# A helical minibinder against a Parcubacteria response regulator

The target is a two-component transcriptional regulator of the winged helix family from the Parcubacteria group, and the sequence used here may be just one domain of it. The site combines a largely hydrophobic helical surface with neighboring loops that offer both polar and nonpolar groups.

Target sequence: MRDMSKLSKTKPTKTKVKDKTILIIEDDRFVSGMYADKLISVGFKVHSAFDGEAGLNLALANHPDIILLDVMLPIIDGFEVLRRLKSNKELASVPVIILSNLGDPEQVKTGLKLGASDYMIKAYFVPSEVLAHIQALVK

Starting binder, 77 residues: MTIEEYRDDIEFDKGLIAYLKKKLVRTKAKLAAAIAAGASEAEIERLRDKVRYTKKMIRDTKKLKGRTERKLAAAQQ

Structure prediction before any mutation:
């Protein structure tokens, strides 16, 4: 290996997401784990909730920098979770991306009116695109 | 996107498709058992919806993976 050049000696820099926390609210544990693993690999701290009430409790306990929310949840639906997040003074400013396969136009409109920062249909966005949207919001 | 990012996205979707195919088999088995056991019409319809939804997710994820594969092939030209 030649050592006379002005090679950069820095390690690959992790993204600006270091020390940032994501809460994933998704009832399918395998799907949740797939997204969690991807996000951990790029430097996020990840909390996972598998129903809406657990999600609300973890959001209050951990004050995440961003929330990924599937609206197709058991017990209380994700639109109600979003409404409660946005009604809580401590959590209302936390950006919420809806990441769900539920996405007809009226449901997308509802999520955005309730204060979601973005609505992404899982089957239309590769994980790298989801990550790019997350990074844009957590700067 | 980089070639490595395309490959990572393809592997993610490949794993998801494999999981969803296994989930579909399990859900179909649950539906068959519920019918044989005389479960309520509401429970049978819930399981039918879950089968239909899982099939849709497999189809749509396969389309997304195919799109990414074409982008990767183009990037390697």
């Amino acid at each position: 290996m030649r050592d006379m050049s002005k090679l950069s000696k820095t390690k690959p820099t992790k993204t600006k997401v270091k020390d940032k926390t994501i809460l994933i609210i998704e009832d399918d544990r395998f799907v949740s784990g797939m997204y969690a693993d991807k996000l951990i690999s790029v430097g996020f701290k990840v909390h996972s909730a598998f129903d809406g009430e657990a999600g609300l409790n973890l959001a209050l306990a951990n004050h995440p920098d961003i929330i990924l929310l599937d609206v197709m949840l058991p017990i209380i639906d994700g639109f109600e979770v979003l409404r409660r997040l946005k009604s809580n003074k401590e959590l209302a400013s936390v950006p919420v991306i809806i990441l769900s396969n539920l996405g007809d136009p009226e449901q997308v409109k509802t999520g955005l009116k309730l204060g979601a920062s973005d609505y992404m249909i899982k089957a239309y966005f590769v994980p790298s695109e989801v990550l790019a949207h997350i990074q844009a919001l957590v700067k | 996107m980089t070639i490595e990012e395309y490959r990572d996205d393809i592997e993610f979707d490949k794993g998801l498709i494999a999981y969803l195919k296994k989930k579909l088999v399990r859900t179909k088995a649950k539906l068959a058992a519920a019918i044989a056991a005389g479960a309520s019409e509401a429970e049978i319809e819930r399981l039918r919806d879950k089968v239909r939804y899982t099939k849709k997710m497999i189809r749509d994820t396969k389309k997304l993976k195919g799109r990414t594969e074409r982008k990767l092939a183009a990037a390697q030209q």

The structures and binding effects described here all come from computation, and only experiments could confirm them.

The binder's first helix runs across the target from S128, past M34 and Y35, to D28. Its second helix faces the target's M72, N101 and the stretch from A123 to E129. Each mutant carries one swap in the binder and is compared with the incumbent, the best design up to that point.

## The second helix beside the target's A123

The first swap is T to F at position 61, where the threonine only grazes the target's A123. It is predicted to be severely damaging. The calculation cannot place this mutant reliably, so there are no new contacts to read, but a phenyl ring may be too large for the space.

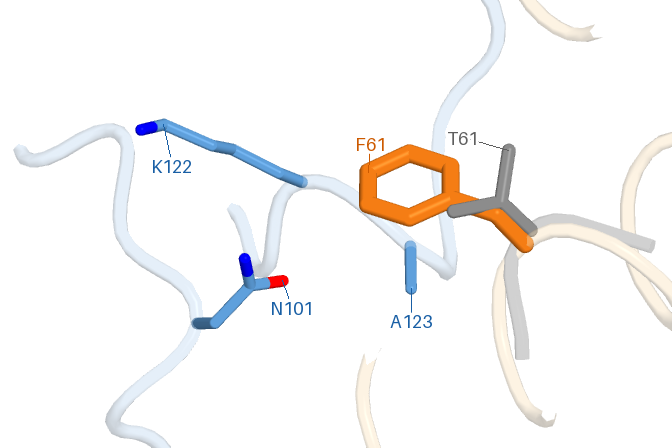
T to F at position 61 near the target's N101, K122 and A123, with the old side chain gray, the new one orange and target residues blue. The close-ups each come from a single predicted structure, whose polar contacts are dashed; the text goes by what most predictions agree on, which may be fewer bonds.

One turn along comes L to F at position 64. The leucine lies against the target's A123, Y124, F125 and V126. This mutant is predicted to bind more weakly. The ring keeps only Y124 and V126, and the binder's D9 loses part of its hold on the target's P127 and S128. New hydrogen bonds from the binder's Y53 and K56, to the target's K122 and L102 backbone respectively, apparently cannot make up for a poorer fit.

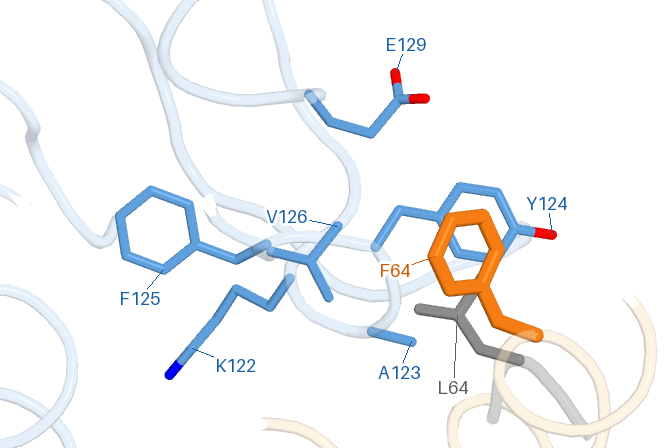
L to F at position 64, with target residues K122 to V126 and E129.

## The first helix, from the target's D28 to S128

With Y to F at position 19, the residue replaced is a tyrosine that hydrogen-bonds to the target's D28 and rests against D28, F30 and V31. The calculation strongly disfavors the swap, and no dependable binding mode emerges. Since only the hydroxyl is removed, the bond to the carboxylate is probably what is missed.

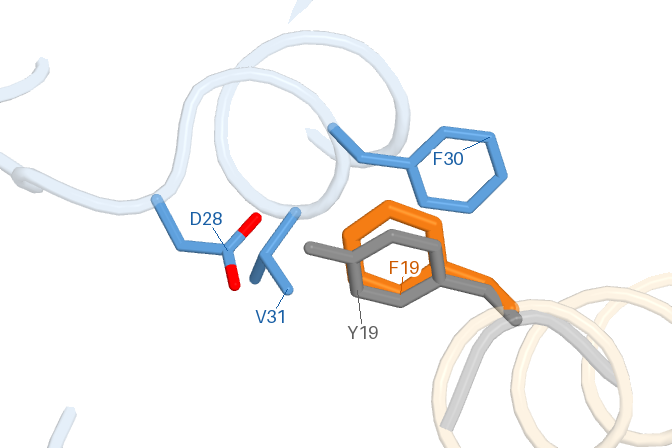
Y to F at position 19, laid onto the earlier design's pose, with the target's D28, F30 and V31.

Next is D to S at position 9. The aspartate sits against the target's V126, P127 and S128, hydrogen-bonding to both the backbone and the side chain of S128. Binding is predicted to diminish sharply. The mutant's placement is uncertain; serine is likely too short to reproduce what the carboxylate does.

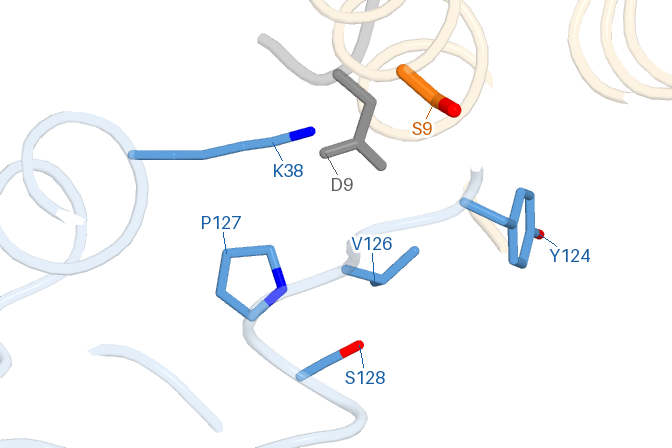
D to S at position 9, with the target's K38, Y124, V126, P127 and S128.

## The target's Y124 loop and its acidic residues

L to V at position 64 shortens the leucine that spans the target's A123 to V126. The swap is predicted to be harmful. Valine reaches only Y124, which suggests that this design benefits from covering more of the loop.

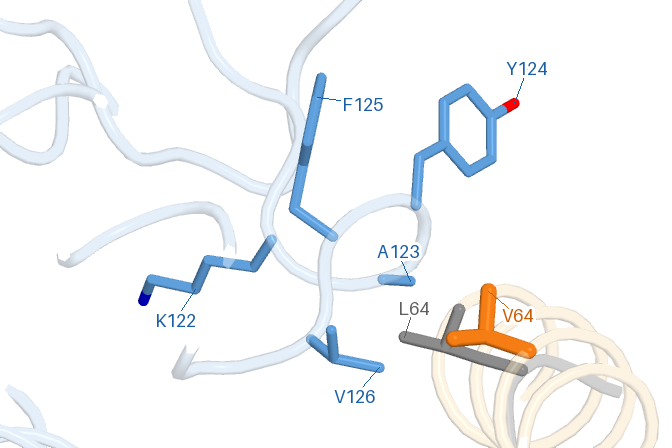
L to V at position 64, with target residues K122 to V126.

In the first helix, K to Y at position 23 replaces a lysine that forms a salt bridge with the target's D28. This mutant is predicted to bind far more weakly, and the model finds no convincing way to dock it. Losing the positive charge beside D28 is a plausible cause, though the ring's bulk could contribute.

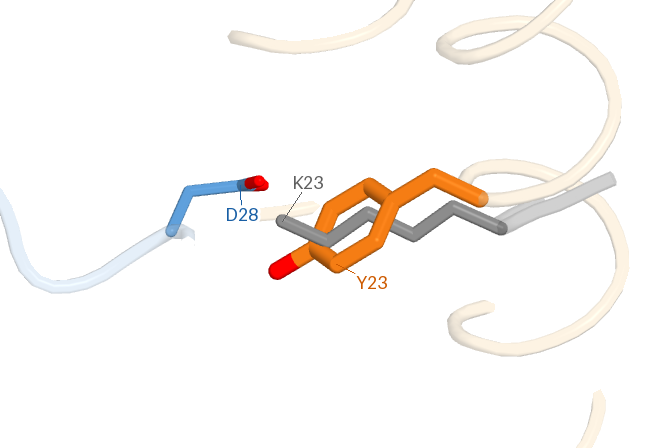
K to Y at position 23, with the target's D28.

R to N at position 67 also replaces a salt-bridging residue, this one paired with the target's E129. The change is predicted to be tolerated, leaving binding about the same. Asparagine makes no lasting contact with the target, so this ion pair seems to add little, perhaps because water competes well for it. The incumbent keeps its arginine.

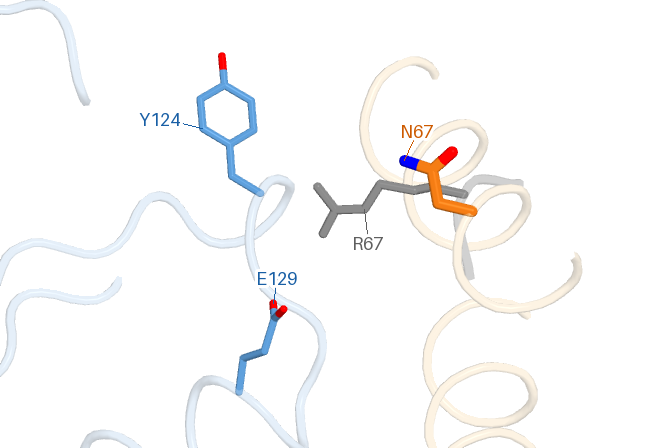
R to N at position 67, with the target's Y124 and E129.

Y to H at position 19 returns to the tyrosine that bonds to the target's D28 and leans on F30 and V31. This swap is predicted to boost binding, and the mutant becomes the incumbent. Histidine keeps the hydrogen bond and the contact with D28 and F30, while letting go of V31. Taken with the phenylalanine mutant, this suggests the position needs a hydrogen-bond donor. The contacts do not explain why histidine outdoes tyrosine.

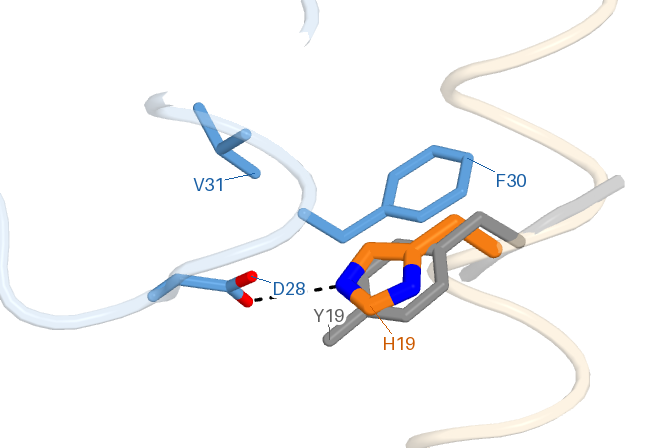
Y to H at position 19, with the target's D28, F30 and V31.

## Along the target's A123 to S128

With H19 in the binder, D to S at position 9 comes up again. The aspartate still touches the target's V126 and P127 and hydrogen-bonds to S128. The swap is once more predicted to be highly damaging, with no trustworthy placement. The same result in both backgrounds points to D9 as an anchor.

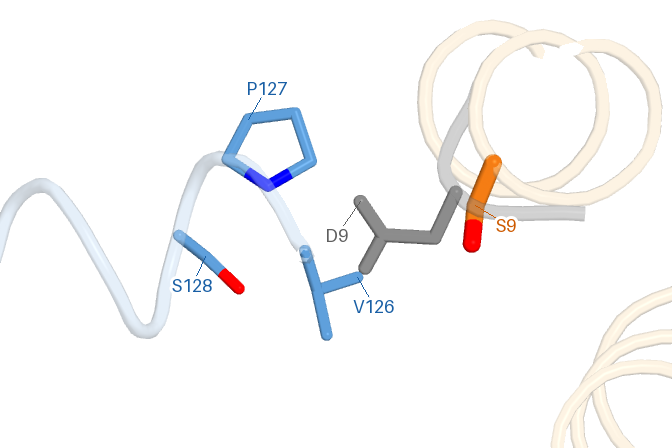
D to S at position 9 in the H19 design, with the target's V126, P127 and S128.

L to G at position 64 removes the side chain that covers the target's A123 to V126. The calculation disfavors it. Glycine merely brushes V126, and the binder shifts: its D9 gains a salt bridge to the target's K38, and its R67 bonds to the backbone of the target's A123. Lost hydrophobic contact and glycine's poor helix propensity probably outweigh these gains.

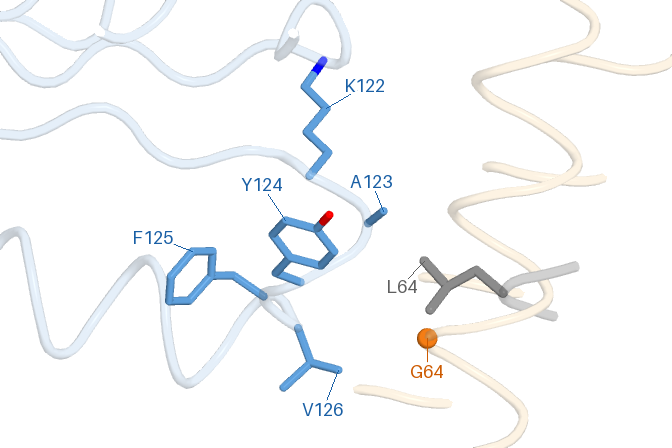
L to G at position 64, with target residues K122 to V126.

L to M at position 64 puts an unbranched chain of similar size in place of the same leucine on the A123 to V126 stretch. The mutant is predicted to bind much more weakly. Methionine still meets the target's Y124, F125 and V126, though not A123, and the binder's D9 fits less closely against the target's S128. These small changes do not account for so large a drop.

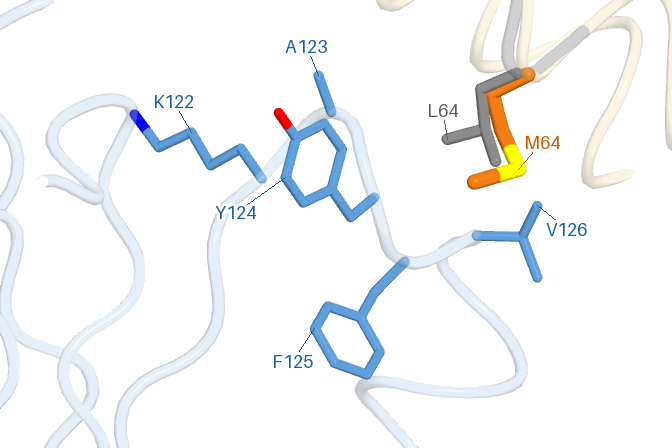
L to M at position 64, with target residues K122 to V126.

## The middle of the interface

The next mutant has M to W at position 57, where methionine touches only the target's N101. The swap is predicted to be advantageous, and this design takes over as incumbent, carrying H19 and W57. Tryptophan keeps N101 and also reaches the target's V31 and K122. Its broad ring probably fills space that methionine leaves open, burying surface between separate segments of the target.

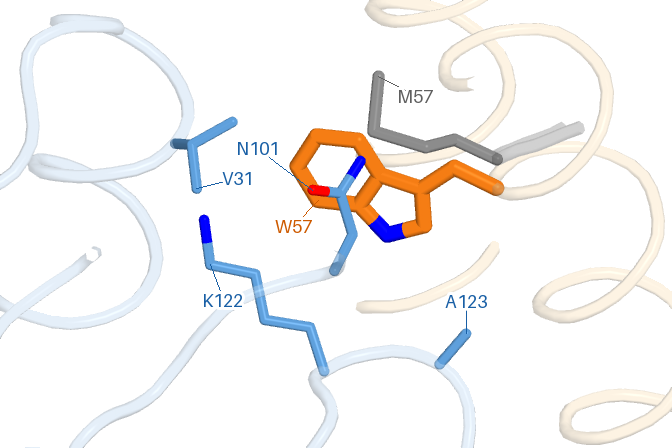
M to W at position 57, with the target's V31, N101, K122 and A123.

On the first helix, F to L at position 12 replaces a ring nestled among the target's M34, Y35 and P127. It is predicted to be very harmful. Leucine retains M34 and P127 but loses Y35, suggesting that the aromatic contact matters. The binder's D9 picks up the target's K38, and W57 picks up A123, without offsetting the loss.

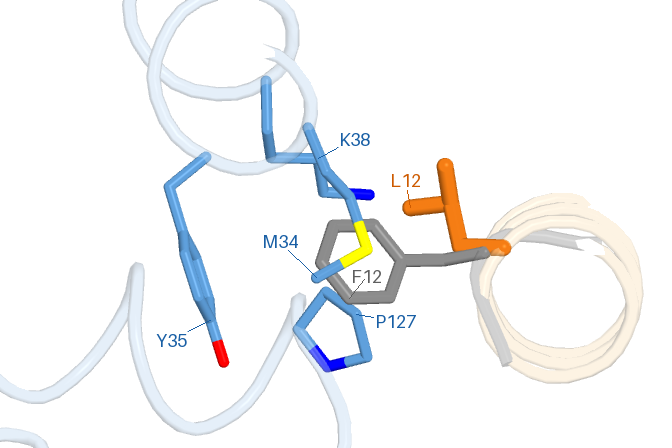
F to L at position 12, with the target's M34, Y35, K38 and P127.

## The rim of the site

K to L at position 56 changes a lysine that has only glancing contact with the target's Y124. Predicted binding is essentially unchanged, and the incumbent stands. Leucine finds no consistent partner, so the extra hydrophobicity presumably has nothing to bury itself against.

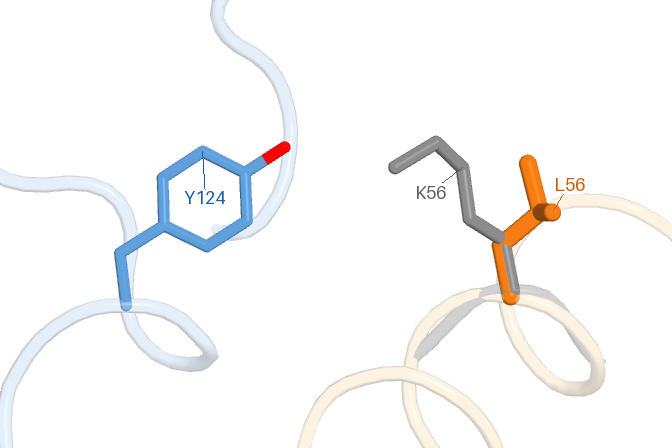
K to L at position 56, with the target's Y124.

A turn away is Y to L at position 53, whose tyrosine rests on the target's M72. The calculation neither favors nor disfavors it, so tyrosine stays. Leucine touches the target's M72 and L102, and the binder's W57 gains A123. Either side chain seems able to cover this nonpolar patch.

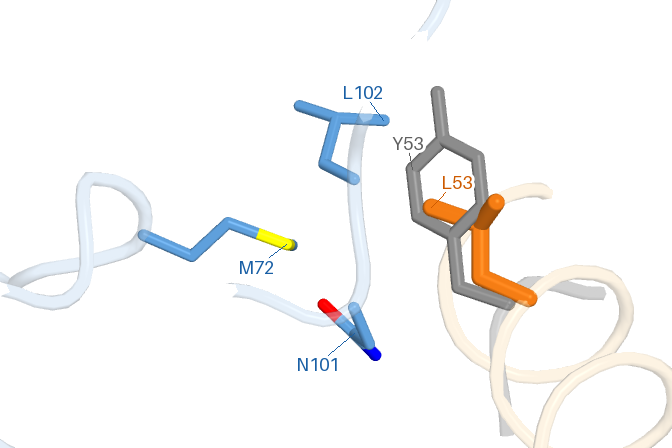
Y to L at position 53, with the target's M72, N101 and L102.

M to N at position 1 alters the binder's N-terminal loop, where methionine lies against the target's S128. The swap is predicted to be harmless, but brings no gain and is not kept. Asparagine has no persistent contact, and the binder's D9 sits less snugly on S128 while keeping its hydrogen bonds. The terminus probably contributes little.

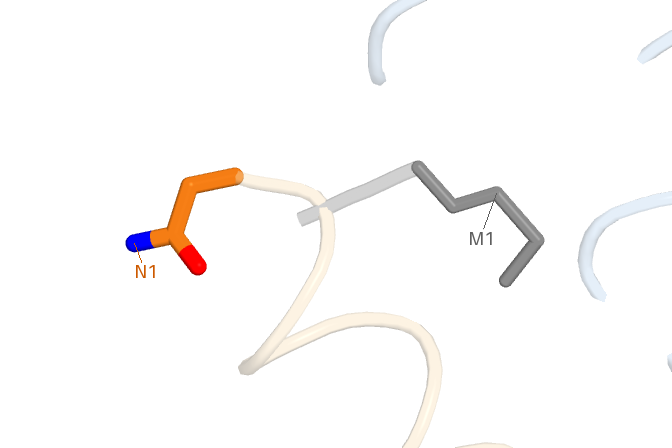
M to N at position 1, with the old binder laid onto the new pose and no target residue near enough to draw.

## The hydrophobic surfaces around the target's Y35 and Y124

F to Y at position 12 adds a hydroxyl to the ring that contacts the target's M34, Y35 and P127. This is predicted to diminish binding greatly. Tyrosine touches M34, K38 and P127 but loses Y35, and the binder's D9 loosens against the target's P127 and S128. The hydroxyl may push the ring out of its preferred seat.

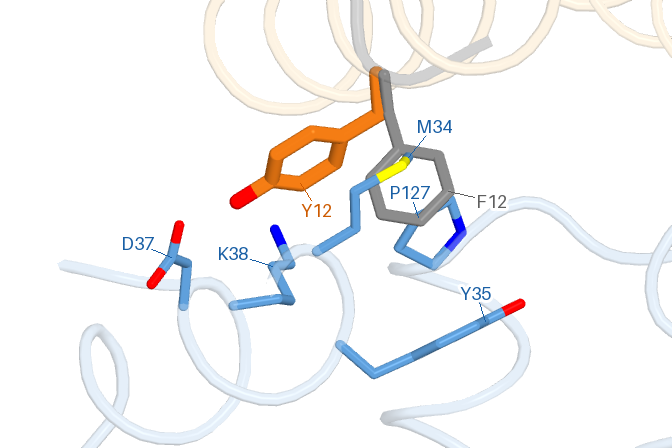
F to Y at position 12, with the target's M34, Y35, D37, K38 and P127.

L to V at position 64 is now tested alongside H19 and W57. In this incumbent, leucine touches the target's Y124, F125 and V126. The swap is predicted to be tolerated, with no real change, and leucine stays. Valine again reaches only Y124, but the binder's W57 gains the target's A123. That may compensate, and would explain why the same swap costs more in the starting design.

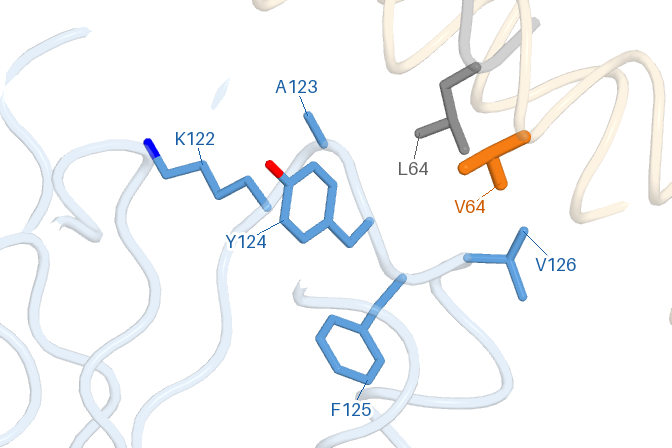
L to V at position 64 in the H19 and W57 design, with target residues K122 to V126.

F to V at position 12 puts a small branched residue in place of the ring among the target's M34, Y35 and P127. The calculation heavily disfavors it. Valine holds M34 and P127 but misses Y35. The binder's D9 loses the target's P127, while its D60 gains A123. Every replacement tried at position 12 gives up Y35, making that the likeliest common cause.

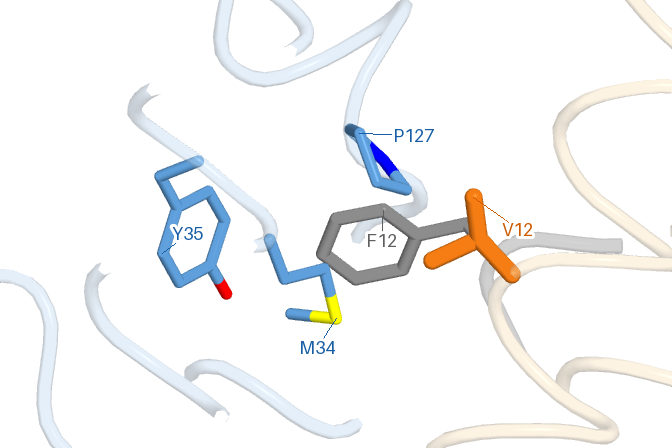
F to V at position 12, with the target's M34, Y35 and P127.

## What this target wants from a binder

The best design carries Y to H at position 19 and M to W at position 57. It is predicted to bind far more tightly than the starting design, and its interface is modelled with confidence.

Final binder: MTIEEYRDDIEFDKGLIAHLKKKLVRTKAKLAAAIAAGASEAEIERLRDKVRYTKKWIRDTKKLKGRTERKLAAAQQ

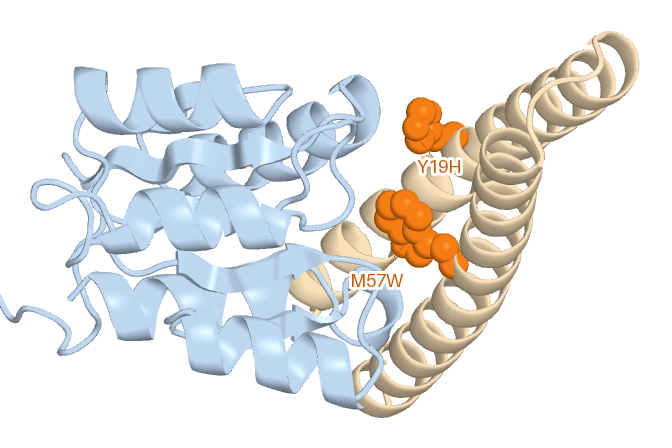
The final complex, with the target pale blue, the binder pale orange and the side chains that differ from the start as orange spheres.

On the binder's first helix, the predictions favor aspartate at position 9 to hydrogen-bond with the target's S128, and phenylalanine at 12 to sit among the target's M34, Y35 and P127. Facing the target's D28, they favor a hydrogen-bond donor at 19, histidine over tyrosine, with lysine at 23 supplying a salt bridge.

On the second helix, they favor tryptophan at 57, reaching the target's V31, N101 and K122, and leucine at 64 along the target's Y124 to V126. Valine matches that leucine only in the design with H19 and W57. Binder positions 1, 53, 56 and 67 each accept the one swap tried, and look like the places with most freedom.

The predictions argue against removing the polar partners of the target's D28, shortening the binder's D9, or replacing its F12, even with tyrosine. They also disfavor phenylalanine at 61, and phenylalanine, methionine or glycine at 64. Extra bulk is favored where it meets more of the target, as at 57, and several mutants show that new contacts elsewhere need not repay the loss of a well-fitted side chain.